# Reading a nanobody interface with RsfS

The starting design is a 118-residue nanobody docked against ribosomal silencing factor RsfS from Bacillota.

Target sequence: MTSLEQARKIVQVMDSKKAKDIRLIKIEGISSLGDYFVVASASNTTQVKAIADEVEDEMTKLGLEPNRVEGRQSAQWILMDYYDVMVHVFLDEARSFYNLERLWSDAPQLDISDLLTQN

Starting nanobody: QVQLVESGGGLVQPGGSLRLSCAASGFKLSEYLMTWVRQAPGKGPEWIAVIHGPISIYRTDSTKGRFTISRDNAKNTLYLQMTSLKPEDTALYYCAKDPPDGDDLEYRGPGTQVTVSS

Folding the sequences together gives this model.
């Protein structure tokens, strides 16, 4: 399973959990952190944890385990490091405050409209 | 019990360098957002940088060019490497656990004084 296929699966899972403002960012060749960032947010910490848990459960079904998960305790910003794909689940307030996407303003955002719920 | 103890401050000439340390006990740094904050005389607190996993975010590009946040999880210690110091960097520097989003940013260490003066 390629890193792009993993990233697109994660987008699909996040959408199924009603994550907000899902972005798929290609960082290959721009950053040594991996090939893709997948970013989403939620309005409360319970939903932030639920999105992260579902991503982890679905990736485990595919035989993929994260290198590390950070920030799960406070759920302000949960980071899930899947080696070539890095997953970021933010509380809405934390996403706005840290403005992490400013760091990626030069990176292409991939079209994910085919992965988002139309029902 | 949770403790944060900063060190490495001092008097330095303009253009100089310092490395600040924040030793944490009672929790693992990787479980929380960790931030360096400074407070200059007569001013409110100003967050400088946050670290989360391999990602570092700086409040302004000017501090990003001169300041580097890092951590050592094995030592449970947060660092701020400062270079090209200017008189306007004179402040009390402290580390804080969790972000300033209305929950307890106020949990911090006592701080370490950095004074940039000729």
């Amino acid at each position: 399973m390629t890193s792009l296929e993993q990233a697109r699966k994660i987008v699909q899972v996040m959408d199924s959990k009603k994550a907000k403002d899902i972005r798929l960012i290609k960082i290959e060749g721009i950053s040594s952190l991996g090939d893709y960032f997948v970013v989403a947010s939620a309005s409360n910490t319970t939903q932030v944890k639920a999105i992260a848990d579902e991503v982890e459960d679905e990736m485990t079904k595919l035989g993929l385990e994260p290198n590390r998960v950070e920030g799960r305790q406070s759920a302000q910003w949960i980071l899930m490091d899947y080696y070539d794909v890095m997953v970021h689940v933010f509380l809405d307030e934390a996403r706005s405050f840290y403005n992490l996407e400013r760091l990626w303003s030069d990176a292409p955002q991939l079209d994910i409209s085919d992965l988002l719920t139309q029902n | 019990q949770v403790q944060l103890v900063e060190s490495g401050g001092g008097l330095v000439q303009p253009g100089g360098s310092l490395r600040l340390s924040c030793a944490a006990s009672g929790f693992k740094l990787s479980e929380y957002l960790m931030t360096w904050v400074r407070q200059a005389p007569g001013k409110g607190p100003e967050w400088i940088a946050v670290i989360h996993g391999p990602i570092s975010i700086y409040r302004t590009d000017s501090t990003k060019g001169r300041f580097t946040i890092s951590r050592d999880n094995a030592k449970n210690t947060l660092y701020l490497q400062m270079t090209s110091l200017k008189p306007e960097d004179t402040a009390l520097y402290y580390c804080a656990k969790d972000p300033p989003d209305g929950d307890d940013l106020e949990y911090r260490g006592p701080g370490t004084q950095v004074t940039v003066s000729s």

The binder's CDR2 lies across a hydrophobic patch that includes target W77, L79 and M86, while CDR1 follows the target loop around Q73. Binder L33, W47, V50 and P99 surround target Y98, and binder R71 forms a salt bridge with target E70.

All structures and binding effects here are computed predictions, with no experimental measurement behind them. Numbering is sequential along each chain. Each step modifies the template, meaning the best design so far, and mutations always refer to the binder.

## 1. Y32->H/I55->L

Binder Y32 in CDR1 touches target Q73, and I55 in CDR2 rests against target W77, L79, M86 and L100. What does Y32->H/I55->L do?

Result: The pair is predicted to be neutral, so the template stays. H32 has no stable contact, and L55 meets target L33 and L79. Three hydrogen bonds to target E70 and G71 disappear while others form to F97 and Y98, perhaps compensating.

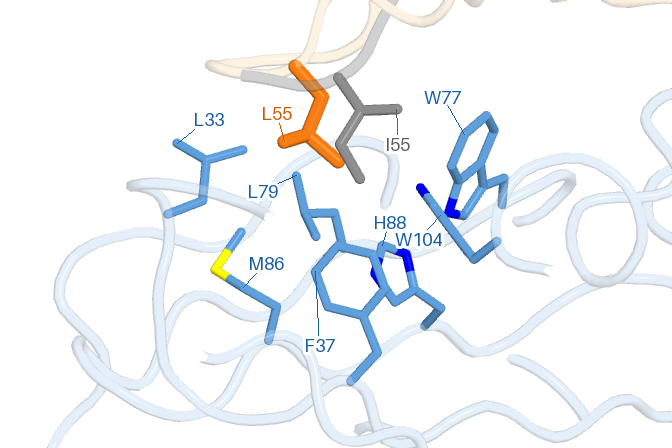
I55->L near target L33, W77, L79 and M86, with the old side chain gray, the new one orange and target residues blue. Here and below, any dashes link polar atoms that lie close in one sampled model; only those that persist from model to model count as bonds in the text.

## 2. L33->D

In CDR1, binder L33 lies against target Q76, W77 and Y98. How does a charged replacement, L33->D, fare?

Result: This is a predicted loss. Aspartate hydrogen-bonds to target Y98 but gives up Q76, and binder P54 loses target M86. One hydrogen bond may not repay the cost of burying a charge beside aromatic rings.

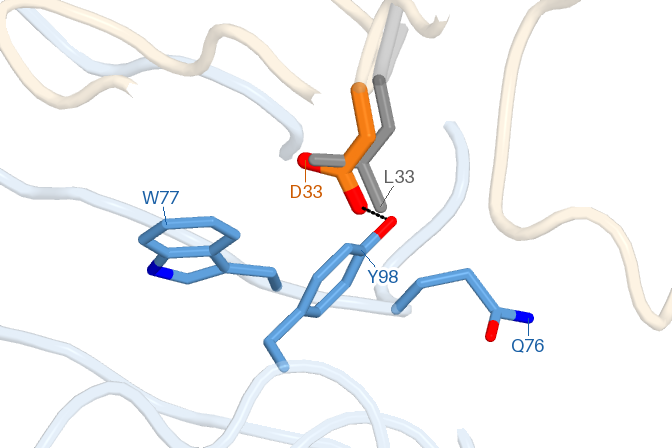
L33->D beside target Q76, W77 and Y98.

## 3. L33->G/P54->F

Binder L33 covers target W77 and Y98, while P54 in CDR2 contacts target L33, L79 and M86. What follows from shrinking one and enlarging the other with L33->G/P54->F?

Result: The combination is predicted to be deleterious. No reliable binding arrangement emerges, so contacts cannot explain it. Lost packing or crowding could each contribute.

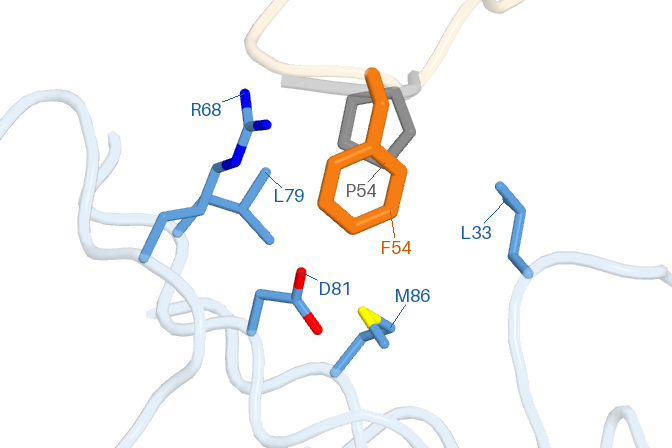
P54->F with target L33, L79 and M86.

## 4. G53->Y

The backbone of G53 in CDR2 hydrogen-bonds to target E70. What happens when G53->Y adds a ring?

Result: Predicted binding is about the same, and glycine stays. Tyrosine leans on target R68 instead of bonding to E70, while binder E31 gains backbone hydrogen bonds to target Q73 and S74. The exchange seems roughly even.

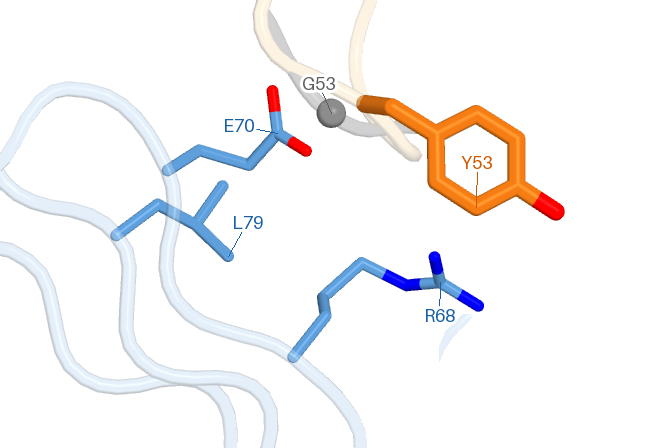
G53->Y near target R68, E70 and L79.

## 5. Y58->L

Y58 in CDR2 only grazes target R102. Does Y58->L matter?

Result: The mutation is predicted to be neutral and is not kept. Leucine finds no lasting partner, and the tyrosine probably contributed little.

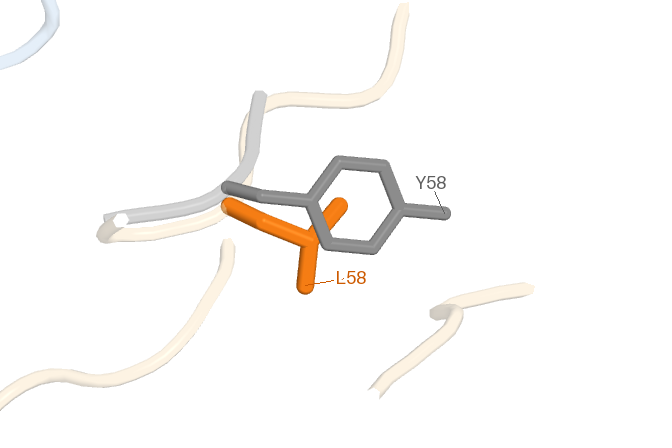
Y58->L, with no target residue near enough to show.

## 6. E31->D

E31 in CDR1 brushes target G71, Q73 and S74. What comes of shortening it with E31->D?

Result: No real change is predicted, and the template stands. Aspartate skims the same residues plus target R72, suggesting that side-chain reach matters little here.

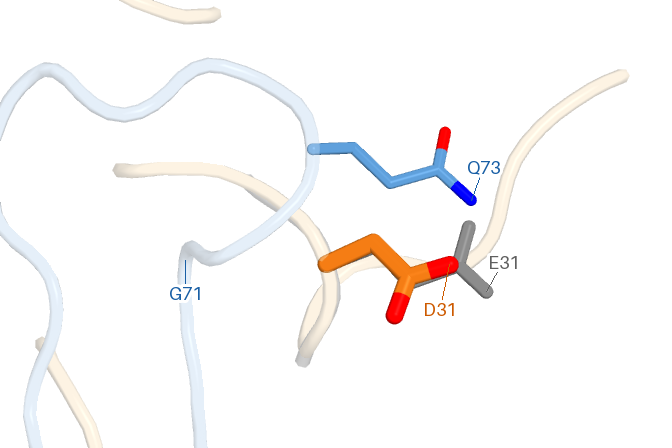
E31->D beside target G71 and Q73.

## 7. V50->P

V50, at the start of CDR2, presses against target Y98. How does the similarly sized proline of V50->P compare?

Result: The predicted loss is large, and the complex cannot be modelled with confidence. Proline lacks an amide hydrogen and restricts the backbone, so it may distort the strand supporting CDR2.

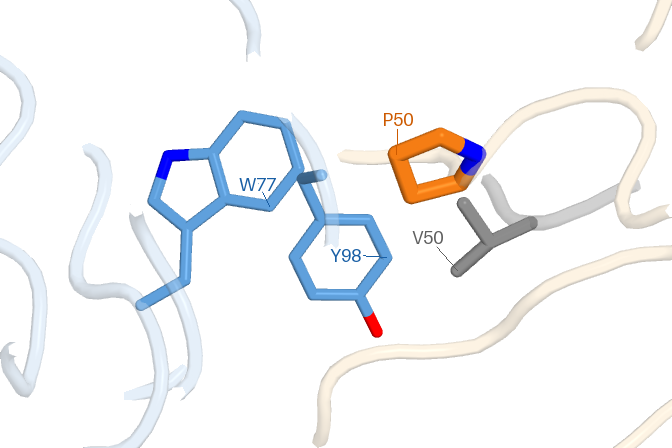
V50->P with target W77 and Y98.

## 8. H52->K/S56->W

In CDR2, H52 contacts target E70, W77 and L79, hydrogen-bonding to the backbones of the first two. Binder S56 scarcely reaches target L103. What should we expect from H52->K/S56->W?

Result: Together they are predicted to be strongly deleterious, leaving no dependable pose. Lysine may fail to replace histidine's compact, hydrogen-bonding ring, or tryptophan may crowd the interface.

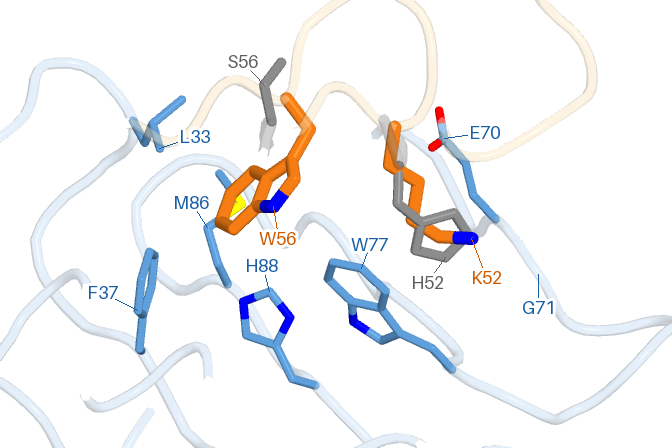
H52->K/S56->W with target residues including E70, W77 and M86.

## 9. D98->N/P100->V

In CDR3, D98 lightly touches target S74, and P100 has no consistent partner. What is the effect of D98->N/P100->V?

Result: The prediction is neutral, and neither mutation is retained. N98 remains peripheral, while V100 reaches target F97 and Y98. Extra contact does not automatically improve a design.

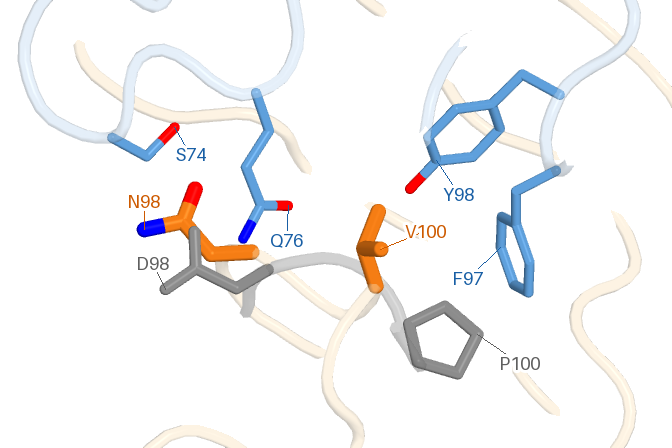
D98->N/P100->V near target S74, Q76, F97 and Y98.

## 10. V50->Y

Return to binder V50 and its contact with target Y98. What does the aromatic replacement V50->Y bring?

Result: It is predicted to be neutral, so valine remains. Tyrosine touches target F97 and Y98, and binder R59 hydrogen-bonds to the F97 backbone, but binder H52 loses its bond to target E70. This tolerance for bulk supports a backbone explanation for step 7.

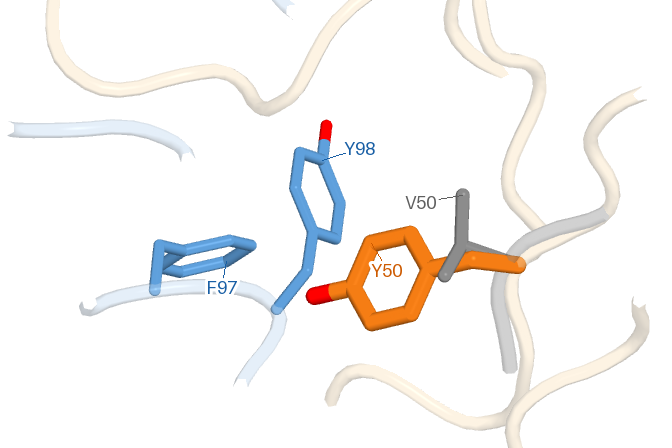
V50->Y beside target F97 and Y98.

## 11. S30->V/D103->V

S30 in CDR1 sits against target E70 and shares a backbone hydrogen bond with target G71. D103 in CDR3 just reaches target Q76. How does S30->V/D103->V perform?

Result: A predicted gain makes this the new template. V30 preserves serine's contacts, V103 makes no steady ones, and binder E31 gains backbone hydrogen bonds to target Q73 and S74. CDR1 may sit better, but those bonds also appear in neutral step 4, and neither valine can be credited alone.

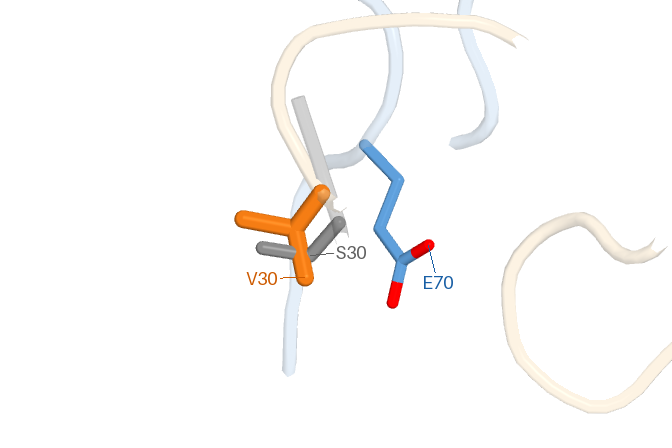
S30->V against target E70.

## 12. T35->N

T35 in CDR1 makes only glancing contact with target Y98. What changes with T35->N?

Result: The mutation is predicted to be beneficial and joins the template. Asparagine hydrogen-bonds to target Y98, and binder D98 settles against target Q76. The amide probably has the reach to engage the tyrosine without introducing a charge.

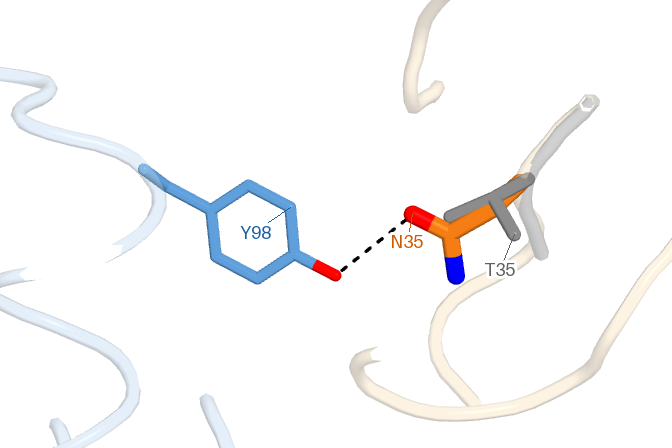
T35->N next to target Y98.

## 13. N35->F/P54->Y

Binder N35 now bonds to target Y98, while binder P54 rests on target L33, L79 and M86. What if both become aromatic through N35->F/P54->Y?

Result: A large loss is predicted, without a trustworthy pose. Phenylalanine cannot supply the amide's hydrogen bond, and tyrosine may disrupt the CDR2 turn, though their effects cannot be separated.

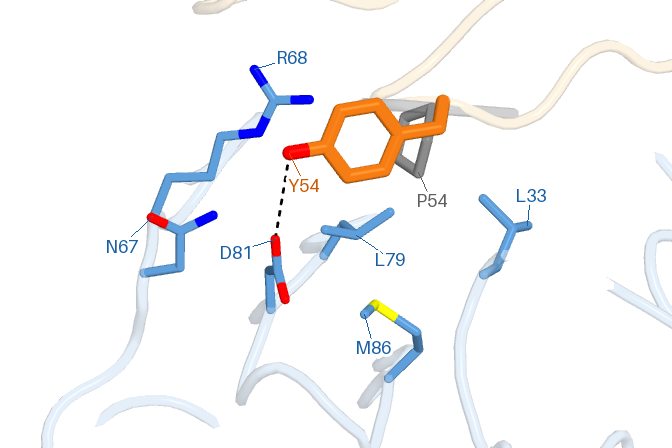
P54->Y with target L33, R68, L79 and M86.

## 14. Y32->I/V50->L

In this template, binder Y32 touches target Q73 and S74, and binder V50 meets target Y98. Where does Y32->I/V50->L lead?

Result: Predicted binding holds level, leaving the template unchanged. I32 keeps only target S74, L50 adds target W77, and binder H52 loses its hydrogen bond to target E70. These shifts may cancel.

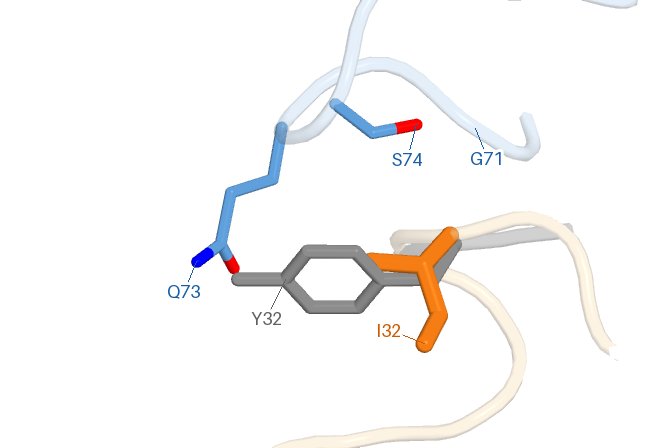
Y32->I near target G71, Q73 and S74.

## 15. H52->F/P99->L

Binder H52 bonds to the backbones of target E70 and W77, while P99 in CDR3 lies against target Q76 and Y98. How does H52->F/P99->L turn out?

Result: The pair brings a large predicted loss. F52 touches more of the target but forfeits both hydrogen bonds, and binder E31 loses its bond to target Q73. L99 bonds through its backbone to target Q76 and contacts E93, F97 and Y98. Leaving target backbone groups unpaired beneath a nonpolar ring is a plausible cost.

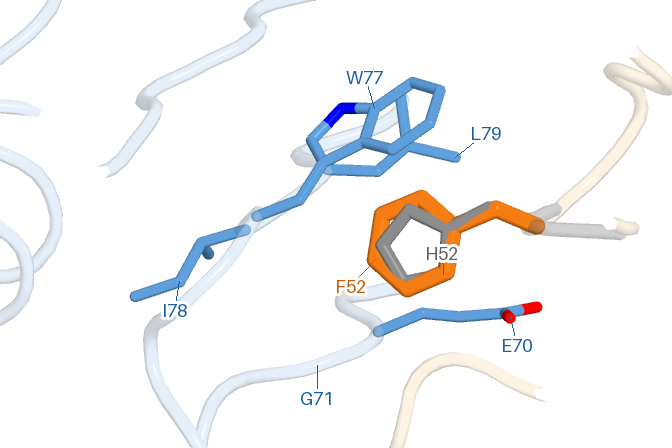
H52->F among target E70, G71, W77, I78 and L79.

## 16. M34->N/P99->M

M34 in CDR1 has no persistent target contact, and binder P99 touches target Q76 and Y98. What does M34->N/P99->M yield?

Result: This is a predicted gain, and both mutations are kept. N34 still lacks a steady target partner. M99 makes a backbone hydrogen bond to target Q76 and nestles against Q76, E93, A94 and Y98. Replacing proline frees a backbone NH, and flexible methionine may suit the helix surface, although N34 could act indirectly. Leucine also bonds to target Q76 in step 15, which points suspicion there toward H52->F without proving it.

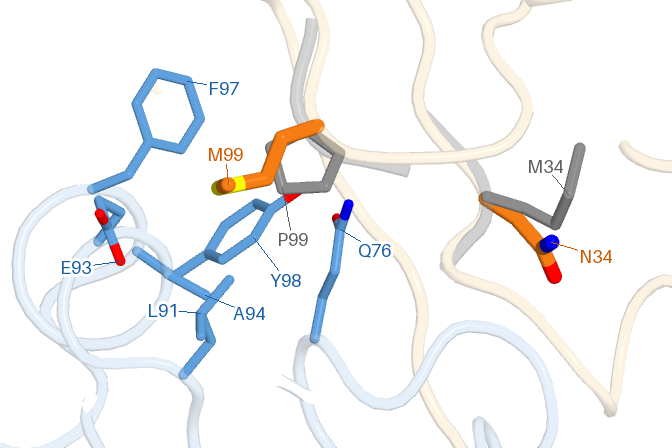
M34->N/P99->M with target Q76, E93, A94 and Y98.

## The best design and what the target favors

The best design carries S30->V/M34->N/T35->N/P99->M/D103->V, a large predicted gain over the start, with a confidently modelled interface.

Final nanobody: QVQLVESGGGLVQPGGSLRLSCAASGFKLVEYLNNWVRQAPGKGPEWIAVIHGPISIYRTDSTKGRFTISRDNAKNTLYLQMTSLKPEDTALYYCAKDMPDGVDLEYRGPGTQVTVSS

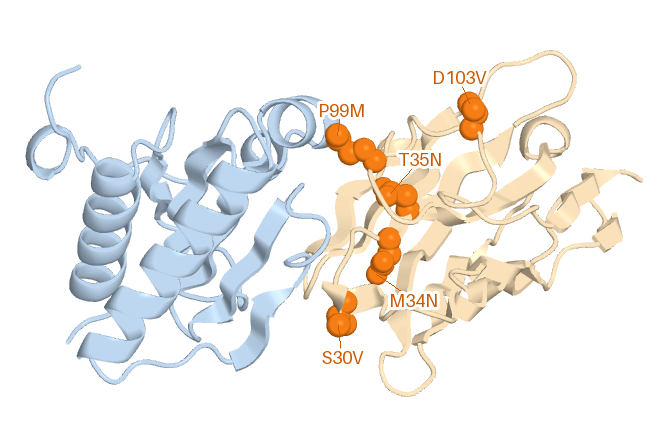
The whole final complex, with the target pale blue, the binder pale orange and side chains that differ from the start as orange spheres.

The predictions favor a hydrophobic core with well-placed hydrogen bonds. Binder P54, I55 and I57 cover the patch around target W77, L79, M86 and L100, while the polar ring of binder H52 bonds to the target W77 backbone. Target Y98 suits nonpolar neighbors at binder 33, 47, 50 and 99, plus a neutral amide at 35, the only mutation with an individually isolated predicted benefit.

At the polar rim, binder 30 and 31 pair backbone to backbone with the target loop, binder R71 offers a positive charge to target E70, and binder D98 and M99 hydrogen-bond to target S74 and Q76, respectively.

The predictions argue against aspartate at binder 33 and proline at 50. Replacing binder H52 or putting an aromatic ring at 54 also looks unfavorable, though that evidence comes only from paired mutations.